# Nanobody design against a Bacillus RNase A-like domain

The target was an RNase A-like domain-containing protein from Bacillus, and the sequence used may represent only one of its domains.

Target sequence: VPGGGLGAHEARGGHLLERHVGKTDEELLQRLESDTRITGASTFTDRATAENIANNVLNNPRNQELIQNWLNNSRNNRPLALPYSGNEIIGRGIQRGSTTIEEMTNAKIILKKDANGKFILTGYPN

The binder was a nanobody (VHH) of 114 residues.

Starting sequence: QVQLVETGGGLVQPGGSLRLSCTASGFTIEGYGLTWYRQAPGKQRELVAVIFTANDEANYTDSVRGRFTISRDNTKNMVYLQMNSLKPEDTAVYYCNVIGLSSWGQGTQVTVSS

Here is the predicted structure of the unmutated complex.
Amino acid sequence: VPGGGLGAHEARGGHLLERHVGKTDEELLQRLESDTRITGASTFTDRATAENIANNVLNNPRNQELIQNWLNNSRNNRPLALPYSGNEIIGRGIQRGSTTIEEMTNAKIILKKDANGKFILTGYPN
Amino acid sequence: QVQLVETGGGLVQPGGSLRLSCTASGFTIEGYGLTWYRQAPGKQRELVAVIFTANDEANYTDSVRGRFTISRDNTKNMVYLQMNSLKPEDTAVYYCNVIGLSSWGQGTQVTVSS
């Protein structure tokens, strides 16, 4: 993963690893219980899967163009959401209003920028 | 010791009702989300209902929505599952649990006669 791997992004203030890697069903329910603002809780299967998806998203040429345009726009300080679509199960999650844990093949990687450039703020299957 | 004891199961005809109770001991249920699971023969345990701490918001699996109601009584340290319009597919052992704790009781058998 560009930028020194998910661990380096986490050290800059990201929370992908903390919140969205290797979580159990109970941990997903606990997240819905503790944060009433979220509409769902999801997890990548493991760290290797999360690293692979983030690497895929950041090295995608179309995403690199979006990232560069976003970085060059000094008036847009909002996080940038980058989608991933695939055919293989990469994680699982639960939506508020449901009791079903669903297998997931899609994801989002959310970038944030600051004075030091960009980093992965978060990412999760969906 | 944390203990959960489920009661209220039994044999009931289709269309009937049961009220399951779960008594918690060794801790207070206030401040925790609460769940009911069920396990039919040869199947994996499934989450049926959850009641969250915030405003007692409740979620249900689709097959029981509108028929089952989860509730809590913090003063009695109990959680309930009111089961109406019972169907043969509801036959299972029912378990309560507490979000954030990994302790299971023996469950209570619900049998809807065919």

The target site had a helical part, presenting E26, L29, Q30, L32 and E33, and a loop part, comprising T36 and R96 to T99. Residues are numbered sequentially along each chain, not by an antibody scheme. All structures, and the effect of each change on the interface, were computed rather than measured.

In the starting design, binder G33 (CDR1) and T53 (CDR2) hydrogen-bonded to target E33, while binder F52 and I99 lay against the helical surface. In CDR3, the backbone of G100 and L101 bonded to target E26. Binder E57 formed a salt bridge with target R96, and N59 and the framework residues L47, T61 and R65 engaged the same loop. Each design was made from, and compared with, the running best, initially the starting design.

## 1. F52→G

With F52→G in CDR2, the modelled interface deteriorated sharply, and the change was discarded. The phenylalanine ring had rested against target L32 and E33, whereas the glycine variant could not be placed reliably on the target. Glycine removes the side chain and loosens the backbone, so the ring was probably an important nonpolar support.

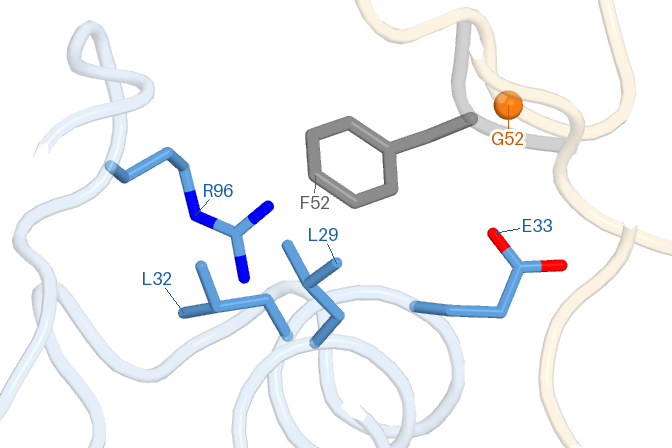
Binder F52→G laid onto the earlier pose near target L29, L32, E33 and R96, with the old side chain gray, the new one orange and target residues blue. These views use one predicted model apiece and draw its polar contacts as dashes; the text counts only contacts that most of the models share.

## 2. T53→A

The change T53→A in CDR2 lowered predicted affinity and was not kept. Threonine had hydrogen-bonded to target E33 through both backbone and side chain. The variant's position on the target was uncertain, but alanine lacks a hydroxyl, which suggests that donating a bond to the glutamate mattered.

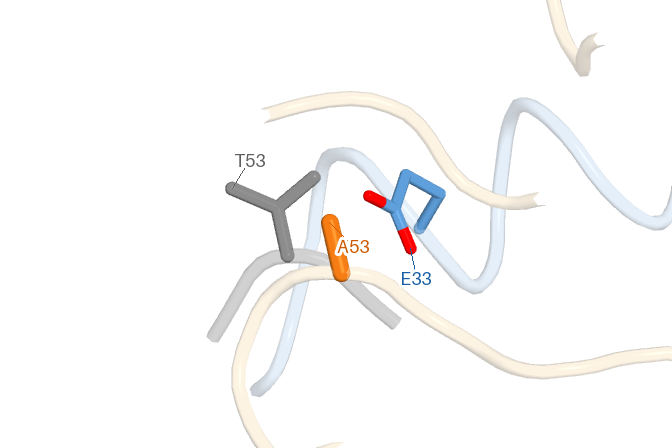
Binder T53→A beside target E33.

## 3. G33→Q and A54→T

Combining G33→Q in CDR1 with A54→T in CDR2 caused a large fall in predicted affinity, leaving the running best unchanged. Binder G33 had made a backbone hydrogen bond to target E33, and A54 had grazed target T36. No dependable complex emerged. Glutamine may have crowded a close backbone approach, although the two enlargements could not be assessed separately.

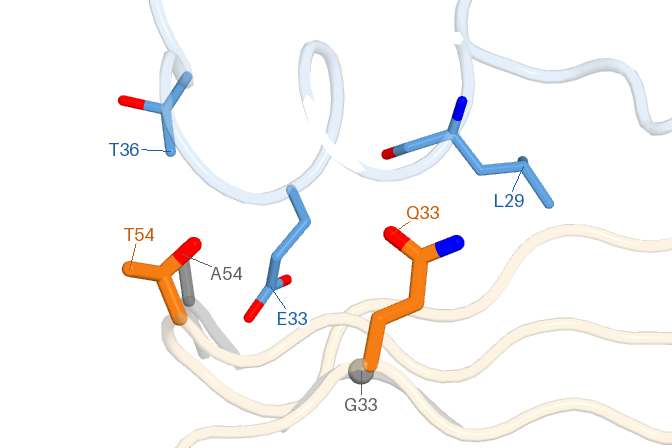
Binder G33→Q and A54→T laid onto the earlier pose, with target L29, E33 and T36.

## 4. T53→V and G100→Y

When T53→V was paired with G100→Y in CDR3, the modelled interface deteriorated greatly, and neither was retained. The original residues had bonded to target E33 and E26, respectively, and the new contacts could not be established. Valine keeps the shape of threonine without its hydroxyl, while tyrosine adds a large ring where there was no side chain. Either could have been responsible.

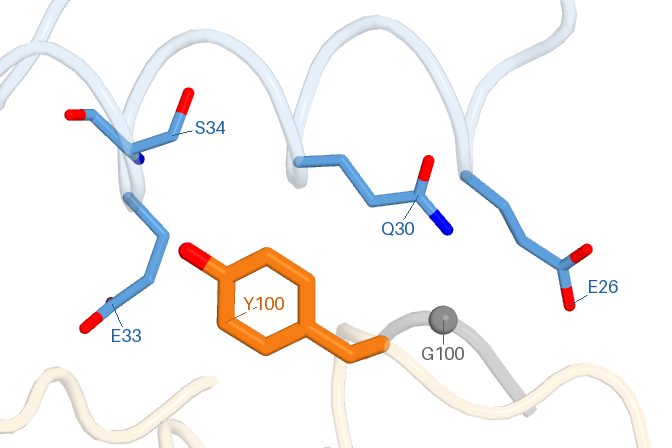
Binder G100→Y among target E26, Q30, E33 and S34.

## 5. N59→Y and G100→H

Predicted affinity fell with N59→Y in CDR2 and G100→H in CDR3, so the starting design remained the running best. Binder N59 had lain against target G97, and the G100 backbone had bonded to target E26. The variant had no well-defined placement. Both changes put aromatic rings at close contacts, making crowding a plausible cause at either position.

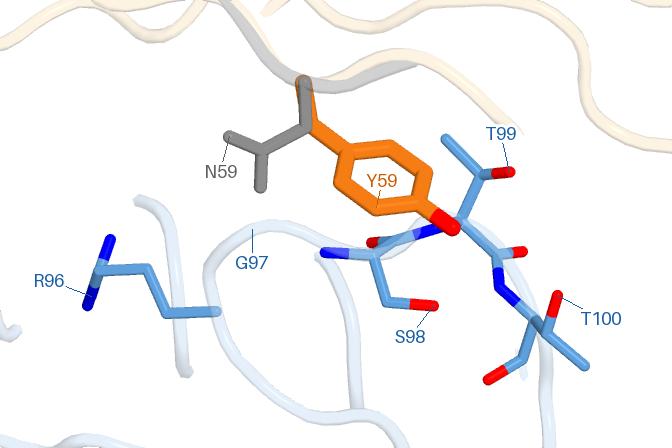
Binder N59→Y laid onto the earlier pose beside the target loop from R96 to T100.

## 6. I99→V

The single change I99→V in CDR3 produced a steep drop in predicted affinity and was rejected. Isoleucine had nestled against target L29, Q30 and E33, but with valine the binding arrangement became uncertain. Valine is also hydrophobic and branched, and only one carbon smaller, so this patch appeared to require a precise fit.

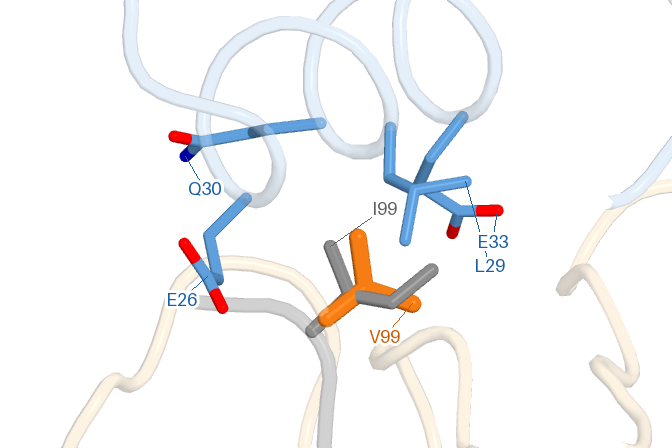
Binder I99→V with target E26, L29, Q30 and E33.

## 7. G33→S and L101→I

Together, G33→S and L101→I made the modelled interface deteriorate severely, and both were dropped. The original residues had used their backbones to bond to target E33 and E26, respectively, and the variant yielded no trustworthy complex. A new side chain at binder position 33, or branching next to the CDR3 backbone, could have disturbed these bonds.

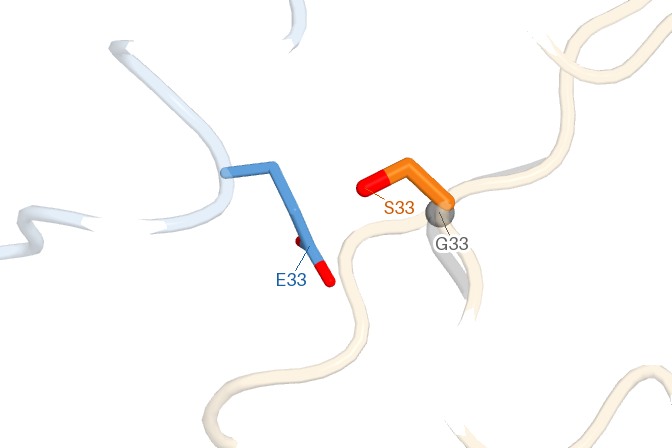
Binder G33→S laid onto the earlier pose next to target E33.

## 8. N59→T and L101→F

With N59→T and L101→F, the modelled interface improved, and this design became the running best. Threonine kept the contact with target G97 and added one with S98, suggesting that a compact, branched side chain suited the loop. Phenylalanine only brushed target E26, without the backbone bond that leucine had made. The contacts pointed toward position 59, but neither change was tested alone.

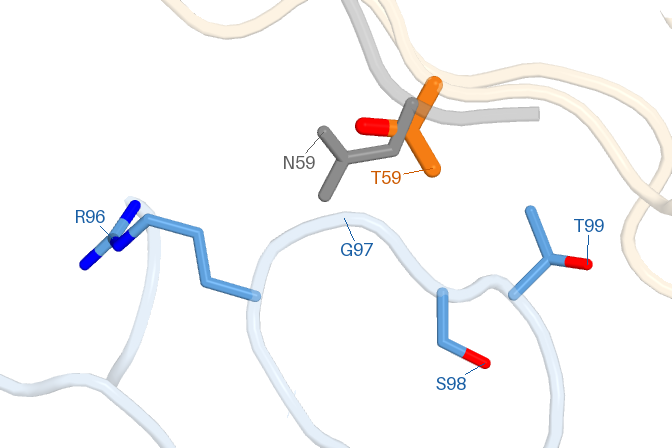
Binder N59→T against target R96, G97, S98 and T99.

## 9. F52→W and I99→M

The pair F52→W and I99→M lowered predicted affinity drastically and was not carried forward. Binder F52 and I99 had together covered target L29, Q30, L32 and E33, and the variant could not be positioned with confidence. Tryptophan is bulkier than phenylalanine, and methionine is more flexible than isoleucine. Preserving hydrophobic character was apparently insufficient at one or both positions.

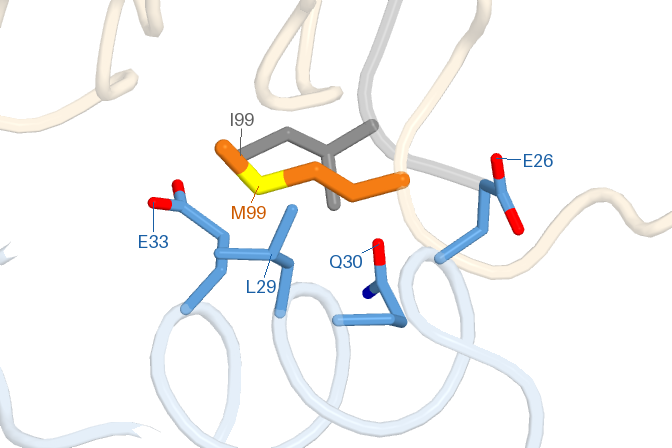
Binder I99→M with target E26, L29, Q30 and E33.

## 10. G33→A and T53→A

A large deterioration of the modelled interface followed G33→A and T53→A, so the running best stood. Both residues had hydrogen-bonded to target E33, and no reliable arrangement replaced those contacts. T53→A alone had cost less in design 2, hinting that even a methyl group at binder position 33 was unfavorable, although the parent sequences differed.

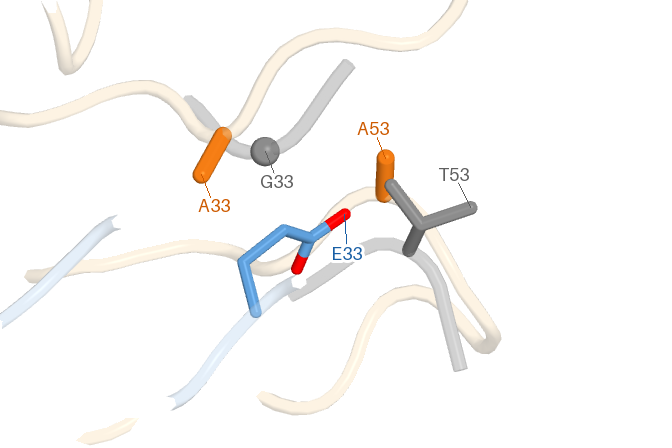
Binder G33→A and T53→A around target E33.

## 11. Y32→R and F52→Y

Predicted affinity rose with Y32→R in CDR1 and F52→Y in CDR2, and both entered the running best. Tyrosine preserved the ring contacts with target L32 and E33 and also reached L29, while the binder G100 backbone gained a hydrogen bond to target Q30. Arginine, like the residue it replaced, made only marginal contact with target E33. Its positive charge might have complemented the acidic surface, but the gain could not be assigned to either change.

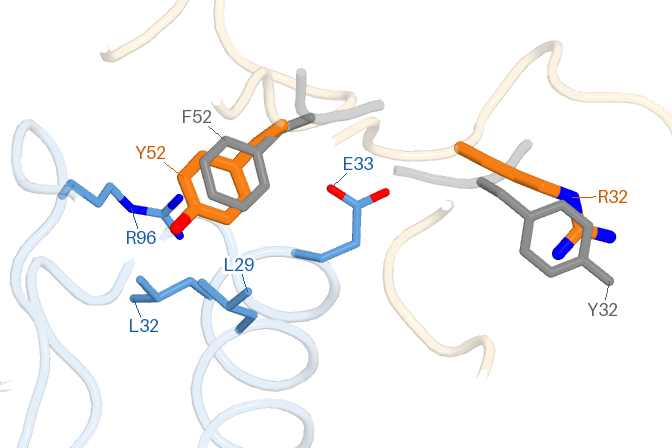
Binder F52→Y and Y32→R with target L29, L32, E33 and R96.

## 12. Y52→W

On its own, Y52→W reduced predicted affinity, and tyrosine was retained. Tryptophan still lay against target L32 and E33 but no longer met L29. Binder T61 gained a hydrogen bond to target T99, while A54 lost its contact with target T36 and G100 its bond to target Q30. The larger ring seemed to shift the binder at the expense of neighboring contacts.

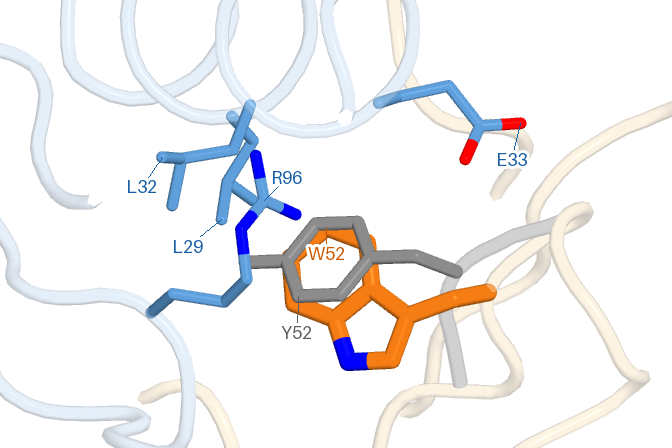
Binder Y52→W near target L29, L32, E33 and R96.

## 13. Y52→F and T53→A

The modelled interface deteriorated when Y52→F was combined with T53→A, and the design was set aside. Phenylalanine touched the same target residues as tyrosine. Alanine kept the backbone bond to target E33 but lost the side-chain bond. Elsewhere, binder A54 parted from target T36, and the T61 backbone gained a bond to target T99. Loss of the threonine hydroxyl was a likely cause, consistent with design 2, though the tyrosine hydroxyl may also have mattered.

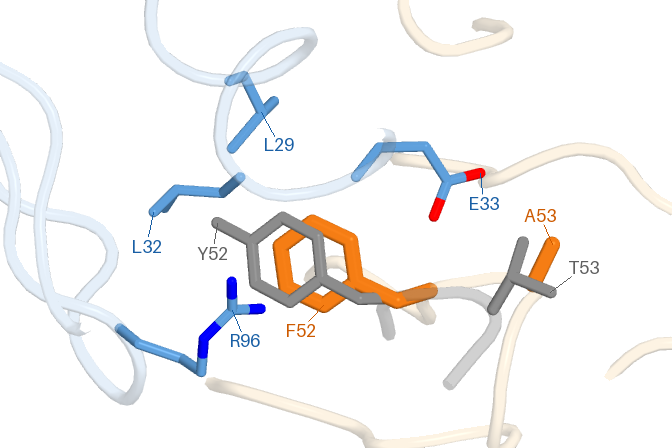
Binder Y52→F and T53→A with target L29, L32, E33 and R96.

## 14. Y52→D

Introducing Y52→D made predicted affinity fall sharply, and the running best was unchanged. Tyrosine had covered target L29, L32 and E33, whereas the aspartate variant had no credible placement. A short, negative side chain would be expected to leave the leucines uncovered and repel the glutamate.

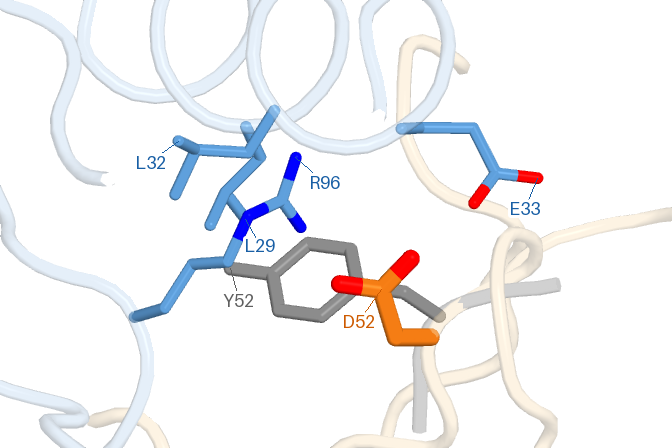
Binder Y52→D laid onto the earlier pose near target L29, L32, E33 and R96.

## 15. G100→P

The change G100→P in CDR3 improved the modelled interface and was adopted into the running best. The backbone hydrogen bond to target Q30 gave way to contact between that residue and the proline. Binder F101 now settled against target E26 and L29, while L47 and Y52 lost contact with L29. Proline restricts the backbone with little added bulk, and it may have held CDR3 in a shape that presented the phenylalanine to the helix.

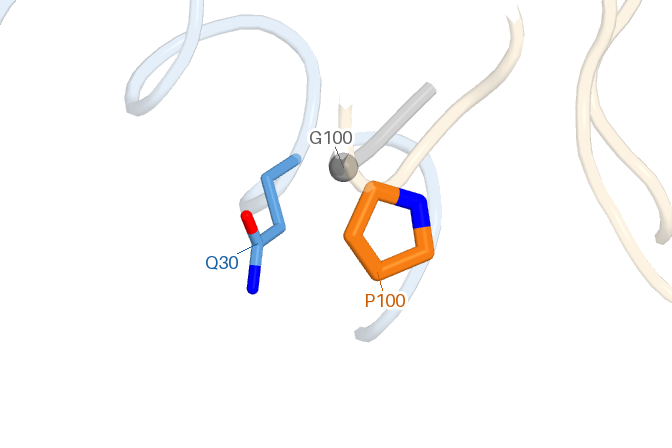
Binder G100→P against target Q30.

## 16. G31→T and F101→L

With G31→T in CDR1 and F101→L in CDR3, predicted affinity fell, and neither was kept. Binder position 31 remained at the fringe of target E33. Leucine touched target E26 but not L29, which binder L47 contacted again. Reduced coverage of the helix by CDR3 was a plausible explanation, although an effect of threonine on CDR1 could not be excluded.

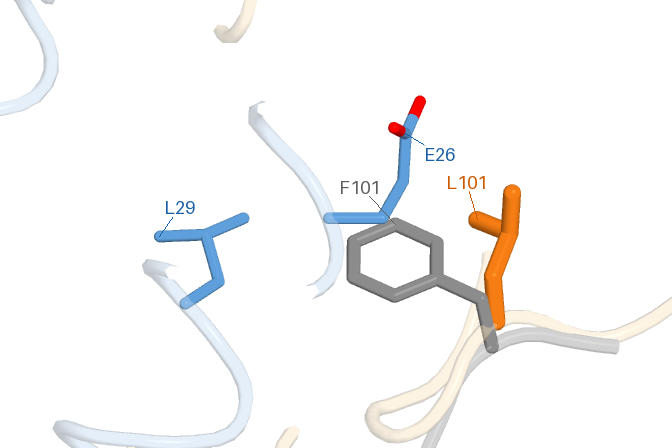
Binder F101→L with target E26 and L29.

## 17. Y52→V and T59→Y

The combination of Y52→V and T59→Y brought a major deterioration of the modelled interface and was discarded. Binder Y52 had rested on target L32 and E33, and T59 on target G97 and S98. The variant's contacts were too uncertain to interpret. Valine may have been too short for the helical surface, tyrosine too large for the loop, or both.

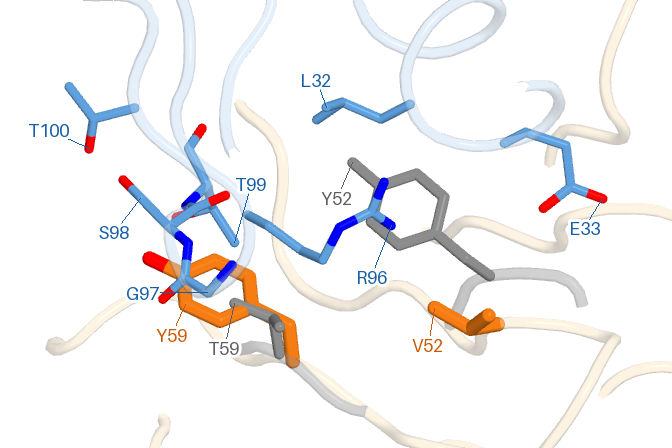
Binder Y52→V and T59→Y laid onto the earlier pose, with target L32, E33 and R96 to T100.

## The final design and what the predictions favor

The best overall was design 15, which carried Y32→R, F52→Y, N59→T, G100→P and L101→F. Its interface was predicted with confidence and was greatly improved over that of the starting design.

Final sequence: QVQLVETGGGLVQPGGSLRLSCTASGFTIEGRGLTWYRQAPGKQRELVAVIYTANDEATYTDSVRGRFTISRDNTKNMVYLQMNSLKPEDTAVYYCNVIPFSSWGQGTQVTVSS

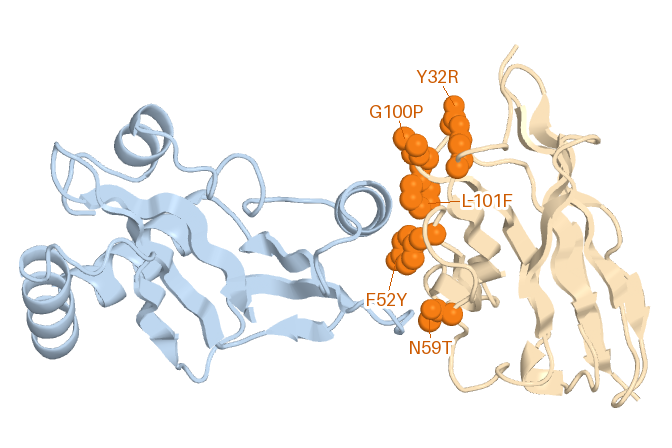
The whole final complex, with the target pale blue, the binder pale orange and side chains that differ from the start as orange spheres.

The predictions favored a binder that surrounded target E33 with hydrogen bonds and covered the adjacent helical surface with closely fitted side chains. Binder T53 supplied a hydroxyl and a backbone bond to E33, and G33 supplied another backbone bond. Every design that replaced this glycine fared much worse, though always alongside a second change. Binder position 52 called for a single aromatic ring over target L32 and E33, with tyrosine present in the best design.

In CDR3, the predictions favored isoleucine at 99 against target L29, Q30 and E33, and proline at 100 against Q30. Phenylalanine at 101, over target E26 and L29, was also favored, though only on evidence from paired changes, as were binder R32 and the compact T59 against target G97 and S98. Binder L47, A54 and N55 completed the interface at target T99, T36 and R96, respectively.

The clearest things to avoid were glycine, aspartate or tryptophan at binder position 52, loss of the hydroxyl at 53 and shortening of I99. Less certainly, the predictions also disfavored any side chain at binder position 33 and aromatic rings at 59 or 100.